# A minibinder on the sheet and helices of a bacterial nuclease

The binder covers a largely nonpolar stretch of β-strands, bordered by helices and charged side chains, on a bacterial putative pre-16S rRNA nuclease. All structures and binding effects here are computed, not measured.

Target: MRILGIDYGDKKIGLAFGETSARVAVPLDVIRNEGAVTIEALIRRIQEEDIDQVVVGVPLPQGNHSSVQLEKTRDFIAMLAQIVSIPVVEEDESFTSVESVRLQQEFHAQADEDALAAMLIVQSYIDQL

Starting binder: NEPSKEGVRFILRGAREFARRFGDEEGVRMIEEMLAKLSRTPALEILDFVKFMFRHLTRIVLQ

This is the structural model for those sequences.
């Protein structure tokens, strides 16, 4: 099963590929978020690569309030899900393993880490299957 | 169960695209070499290569 992983942000979107038979994800790209133009490009890429499922990272808040980023991410998910015929699923961006925390800290030291974040989102999802 | 060769090819194409965008010509050449021999290479050897490429690609981002 071919997976497209998405780390959605206001200005930048991180992309990754995952594959369930290999149980591995890789970083793909970081693109600008240009609204509808970007969504159209993602839809074309989903079709071209025969993607079976989309996994979108969500920044779940601690407690009972929603963040603006969570709302924007879910609006993006809803819009994409209305257009594509494949599942679009949420993956919690919280990492509880020691290895995941170390990798996140390393990535936070880098200026352009969104593709690596997308990869970690997909890898966490694959590991739970 | 072994990973599918088609699935591994998909992963390697993604890693190659990433390597190209970040100017890692050595990474691109290594991935292209693996893609050329994929049908003859055991699946476990390919997975070890993919894990190596992840570490290589992250080192480029750190530099």
């Amino acid at each position: 099963m071919r997976i497209l992983g998405i780390d959605y942000g206001d200005k930048k979107i991180g992309l990754a590929f995952g594959e369930t038979s290999a149980r591995v994800a890789v970083p793909l790209d970081v693109i600008r978020n240009e609204g509808a133009v970007t969504i159209e490009a993602l839809i074309r890429r989903i079709q071209e690569e025969d993607i079976d499922q989309v996994v979108v990272g969500v920044p779940l808040p601690q407690g009972n309030h929603s963040s603006v980023q969570l709302e924007k991410t879910r609006d993006f998910i809803a819009m994409l899900a209305q257009i594509v015929s494949i599942p679009v699923v949420e993956e919690d961006e919280s990492f509880t393993s020691v290895e995941s925390v170390r990798l996140q800290q390393e990535f936070h030291a880098q200026a352009d880490e969104d593709a690596l974040a997308a990869m970690l989102i997909v890898q966490s999802y694959i590991d739970q299957l | 169960n072994e990973p599918s060769k088609e699935g591994v090819r998909f992963i390697l194409r993604g890693a190659r695209e990433f390597a190209r965008r970040f100017g890692d010509e050595e990474g691109v050449r290594m991935i292209e070499e693996m893609l050329a021999k994929l049908s003859r290479t055991p699946a476990l050897e390919i997975l070890d290569f993919v894990k190596f490429m992840f570490r290589h690609l992250t080192r480029i981002v750190l530099q």

Each step edits the incumbent, the best binder so far, and is judged against it.

## The first helix and the C-terminal end

Step 1. Are V8M and G14Y worth making in the binder?

Prediction: Probably not; binding is expected to fall sharply. In the binder's first helix, V8 grazes target A22, and G14 lies just over target F17, V26, P27 and L28. The variant cannot be placed reliably. Tyrosine may lack room where glycine fits, though V8M could contribute.

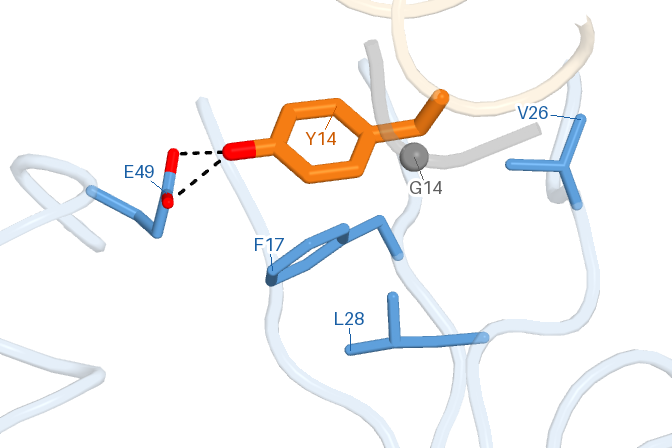
G14Y near target F17, V26, L28 and E49, with the old side chain gray, the new one orange and target residues blue. Here and below, any dashes link polar atoms that lie close in one sampled model; only those that persist from model to model count as bonds in the text.

Step 2. Are L38W and L62R likely to strengthen binding?

Prediction: No, they are probably neutral. Binder loop position 38 makes no lasting target contact either way. At the end of the third helix, L62 rests against target E106 and Q110; arginine gives up Q110 for a salt bridge with E106, perhaps an even trade.

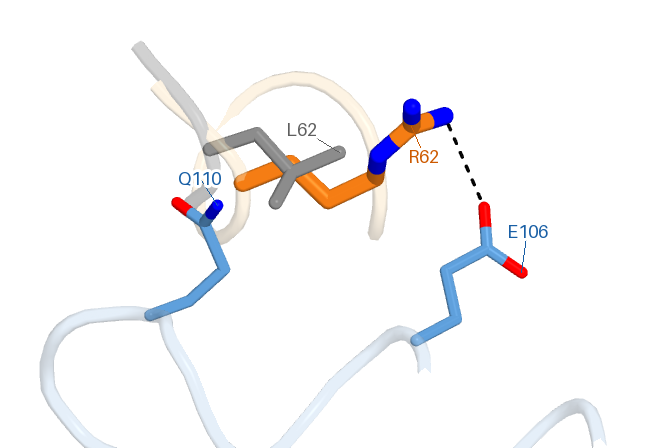
L62R beside target E106 and Q110.

Step 3. Do A15G and F18I cost any binding?

Prediction: Yes, a large loss is expected. Glycine removes the methyl group that touches target V26. Isoleucine keeps the phenylalanine's contacts with target P27 and L28 but misses A115. Thinner packing and a more flexible first helix could both matter.

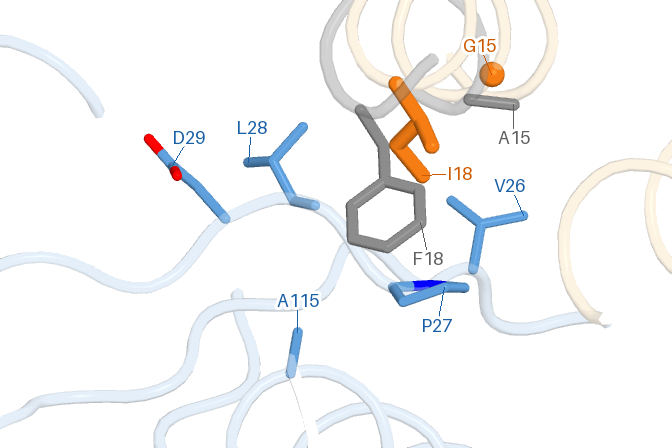
F18I and A15G near target V26, P27, L28 and A115.

Step 4. Is it worth making F10R and L62S?

Prediction: Probably not; modelled binding drops steeply. Binder F10 nestles among target R2, F17, E19 and I51, while binder L62 meets target E106 and Q110. No dependable arrangement emerges for the variant. Putting a charge against nonpolar F17 and I51 is a plausible cause.

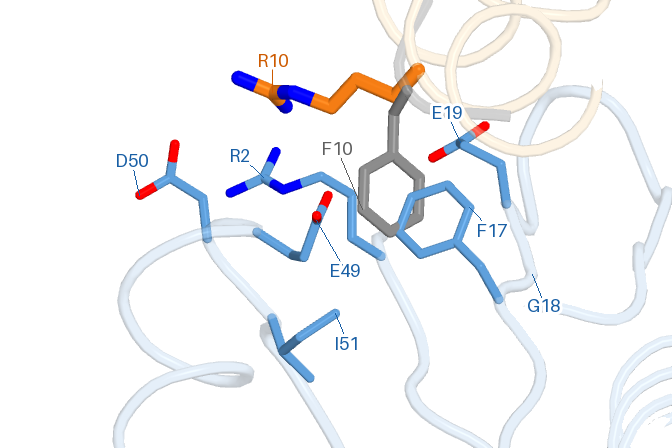
F10R among target R2, F17, E19 and I51.

Step 5. Should A15V and L62Y tighten binding?

Prediction: No, little change is expected. Valine, like alanine, touches target V26. Tyrosine leaves target Q110 and hydrogen-bonds to the backbone of Q105 and E106. Contacts come and go elsewhere, apparently in balance.

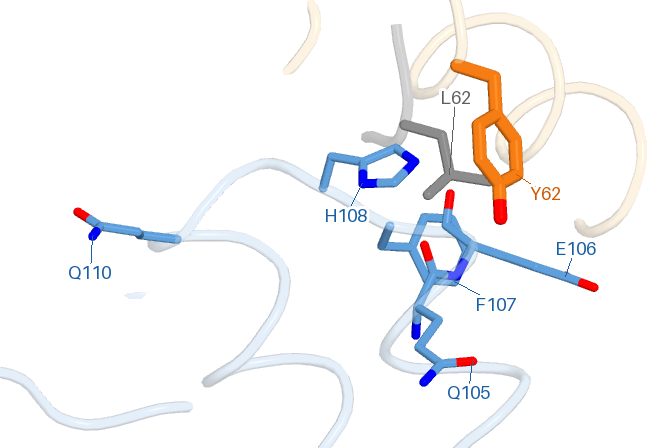
L62Y near target Q105, E106 and Q110.

Step 6. Is there a binding cost to F10Q and R21N?

Prediction: Yes, a heavy one is computed. The edits remove the ring lying against target F17 and I51 and the charge that pairs with target D29. The variant's placement is too uncertain to show what replaces either contact.

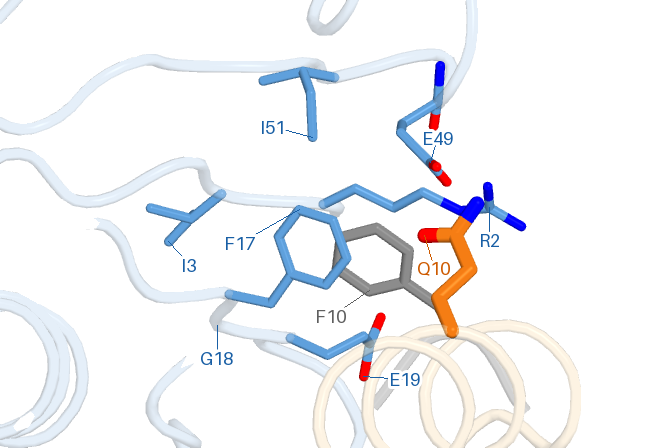
F10Q near target R2, F17, E19 and I51, with the variant laid onto the earlier design's pose.

## Where both helices meet the sheet

Step 7. Would I11N and L57F be worthwhile?

Prediction: Probably not; binding is predicted to fall. Binder I11 covers target F17, G18, E19, V24 and V26. Asparagine hydrogen-bonds to the V24 backbone but keeps only the packing against V26. Binder position 57 touches target P27 either way, so lost nonpolar coverage seems the likelier cause.

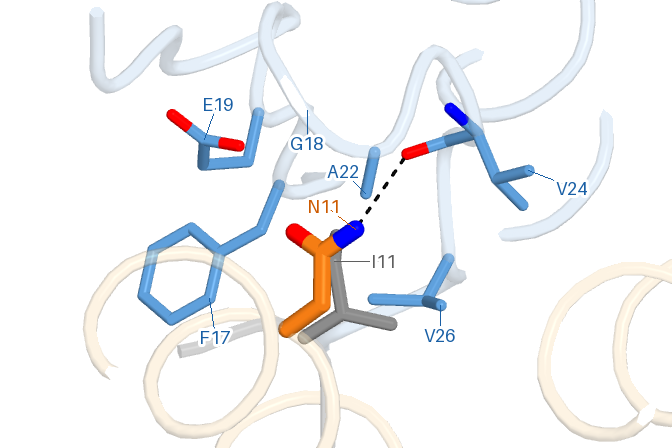
I11N over target F17, G18, E19, V24 and V26.

Step 8. Are F10W and F54W likely to strengthen binding?

Prediction: Yes, a gain is expected, and this variant replaces the start as incumbent. Binder W10 keeps the phenylalanine's packing and adds a hydrogen bond to target E49. In the third helix, W54 retains target M119 and hydrogen-bonds to the backbone of target A25. Tryptophan's ring and NH donor may together offset the lost salt bridge between binder R13 and target E49, but neither edit can be credited alone.

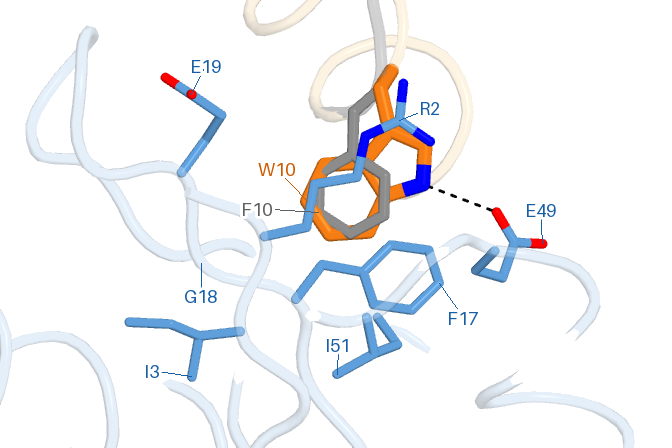
F10W among target R2, F17, E19, E49 and I51.

Step 9. Do I11L and W54V sacrifice any binding?

Prediction: No, modelled binding improves, and both edits join the incumbent. Leucine keeps the isoleucine's contacts except target V24. Valine loses the bond to target A25 but touches V26 as well as M119. Binder L47 and K51 now reach target V24, suggesting that a smaller residue at 54 lets the third helix settle differently against the sheet.

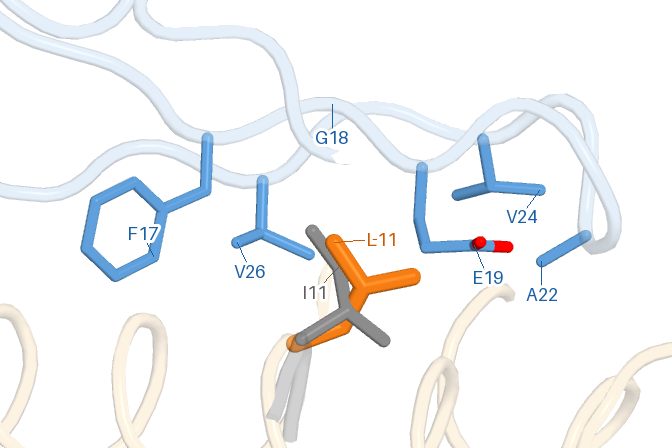
I11L over target F17, G18, E19, V24 and V26.

Step 10. Are V54I and T58L worth adopting?

Prediction: Probably not; weaker binding is expected. Isoleucine meets target V26 and M119 just as valine does. Binder T58 only skims target L116 and M119, whereas leucine presses against F107 and L116. Binder L47 loses target A22, so the added bulk may shift the third helix.

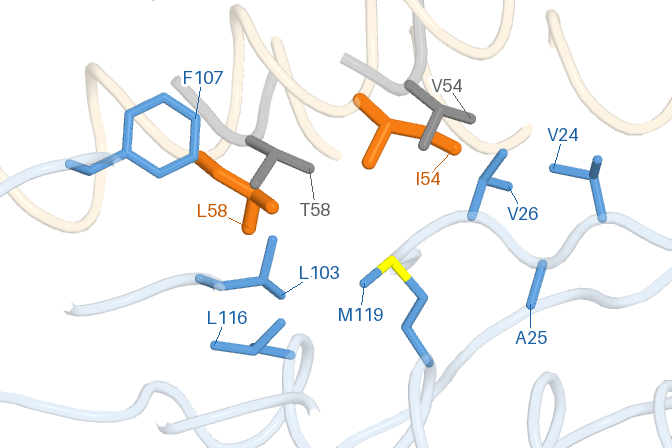
V54I and T58L near target V26, F107, L116 and M119.

## The polar rim

Step 11. Will V61T and L62Y make binding stronger?

Prediction: No, it probably stays level. Binder position 61 moves from target D112 and L116 to Q110. Binder L62, which in this incumbent touches target L103, F107 and L116, gives way to a tyrosine that hydrogen-bonds with target E106. Polar contacts seem able to substitute here.

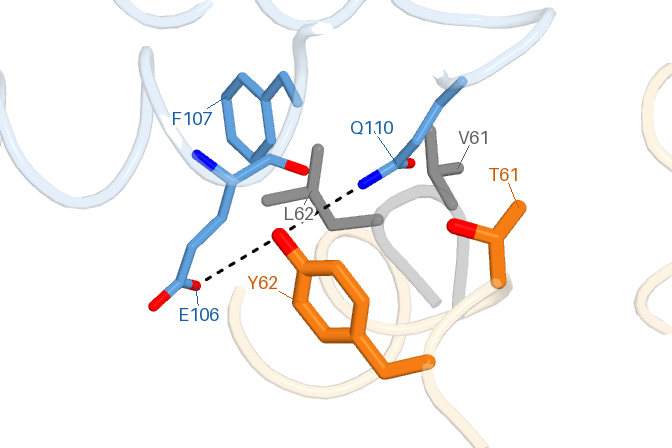
L62Y and V61T near target E106, F107 and Q110, with the old binder laid onto the new pose.

Step 12. Do R21A and F22S cost anything?

Prediction: No, computed binding holds. Binder R21 forms a salt bridge with target D29, and binder F22 leans on target D112; their replacements hardly reach either. Both contacts appear dispensable, which points to F10Q as the main trouble in step 6.

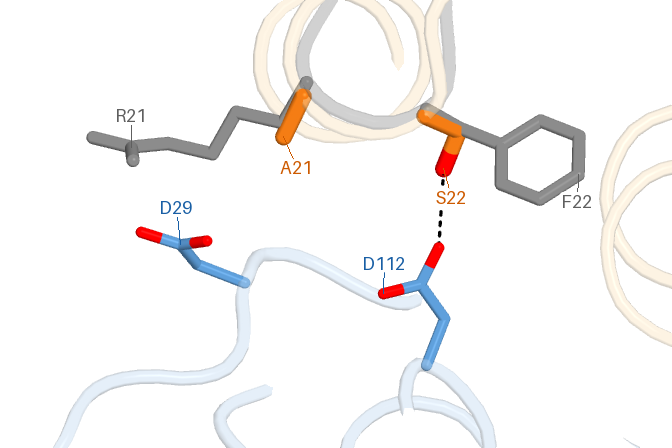
R21A and F22S beside target D29 and D112.

## The central strands and the neighbouring helix

Step 13. Is the pair W10F and S39E worth it?

Prediction: Not for binding; no change is expected, so the incumbent keeps W10. Phenylalanine preserves the packing but loses the hydrogen bond to target E49, which regains its salt bridge with binder R13, perhaps in compensation. Binder loop position 39 has no stable target contact before or after.

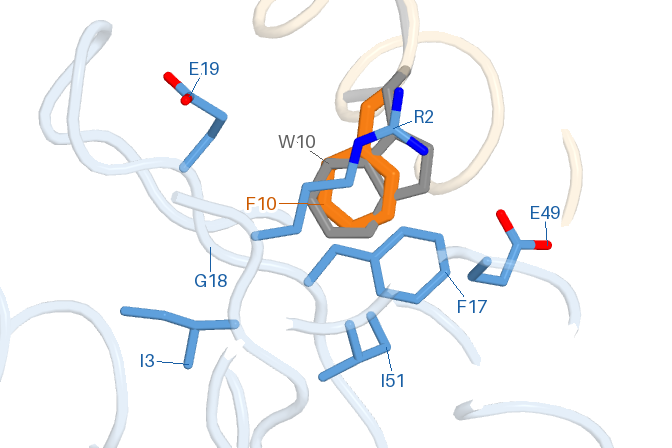
W10F among target R2, F17, E19, E49 and I51.

Step 14. Are G14M and A15F likely to improve binding?

Prediction: No, they are expected to weaken it. Methionine reaches target F17 and E49 from a spot where glycine makes only faint contact, and phenylalanine adds target P27 to V26. However, binder L11 loses target F17 and binder V54 loses target V26, as though the larger residues prop the binder away.

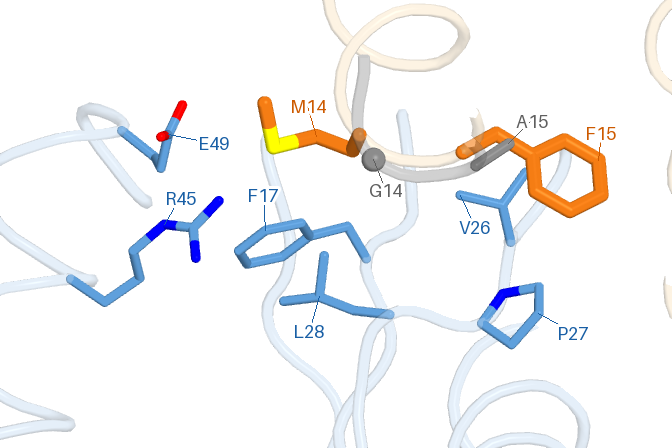
G14M and A15F near target F17, V26, P27 and E49.

Step 15. Is any binding lost with L11F and L62F?

Prediction: Yes, modelled binding declines. At binder position 11, the ring exchanges target F17 and G18 for V24 and A25. At 62, it keeps none of the leucine's contacts with target L103, F107 and L116. Both edits are nonpolar, so shape is the likely problem at one site or both.

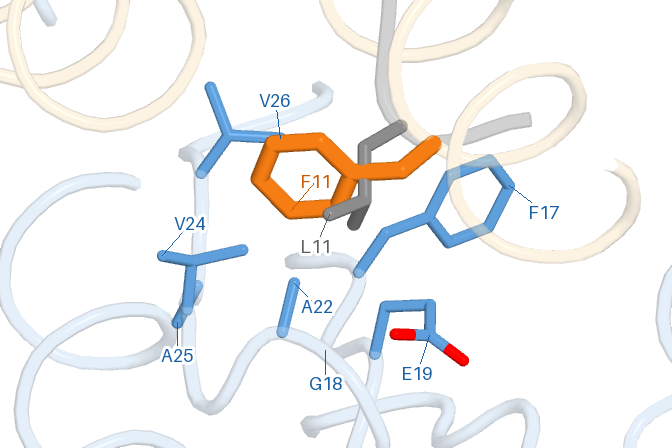
L11F over target F17, G18, V24, A25 and V26.

Step 16. Would V61L and Q63R pay off?

Prediction: Probably not; binding is predicted to drop. Leucine swaps the valine's contact with target D112 for A115 and keeps L116, while binder L62 loses target L116. Binder position 63 has no settled target contact either way, so crowding at 61 is a possible explanation.

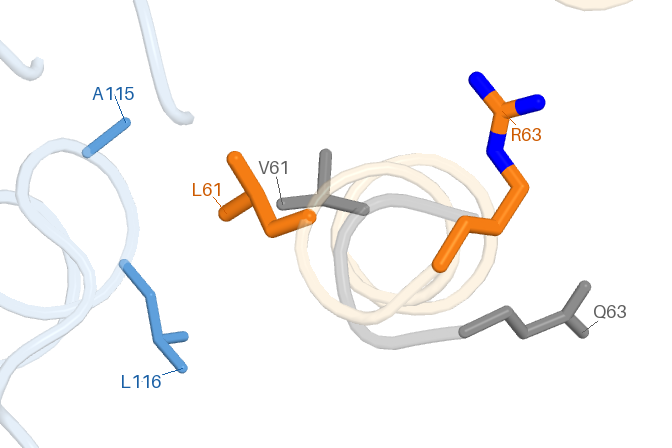
V61L and Q63R with target A115 and L116, the old binder laid onto the new pose.

## The whole interface

The best design is the incumbent from step 9, carrying F10W, I11L and F54V relative to the start. Its interface is modelled with confidence, and its predicted binding is far better than the start's.

Final binder: NEPSKEGVRWLLRGAREFARRFGDEEGVRMIEEMLAKLSRTPALEILDFVKFMVRHLTRIVLQ

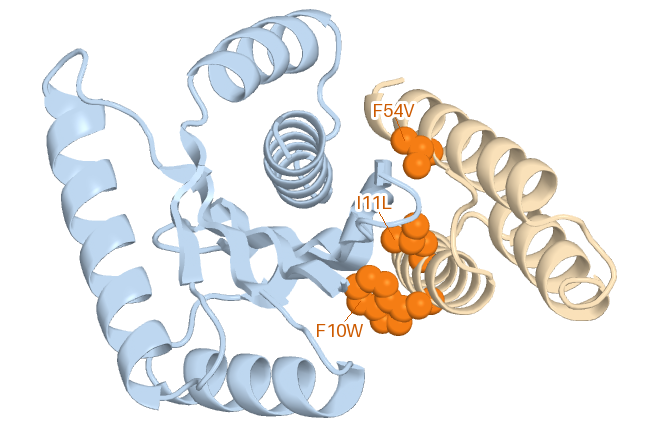
The final complex, with the target pale blue, the binder pale orange and side chains that differ from the start as orange spheres.

Because the edits come in pairs, preferences at single positions are inferences. The predictions favor a nonpolar core: tryptophan or phenylalanine at binder position 10 against target F17 and I51, leucine at 11 across the strands, and a compact valine at 54 against target V26 and M119. They also favor keeping binder G14, alanine or valine at 15, and F18 over target P27 and L28.

The rim is more forgiving, with binder positions 21, 22 and 62 accepting some polar or smaller replacements without predicted gain or loss. The changes to avoid, by these predictions, are polar residues at 10 or 11, bulky ones around 14 and 15, shrinking 15 and 18 together, phenylalanine at both 11 and 62, and added bulk along the third helix at 54, 58 and 61.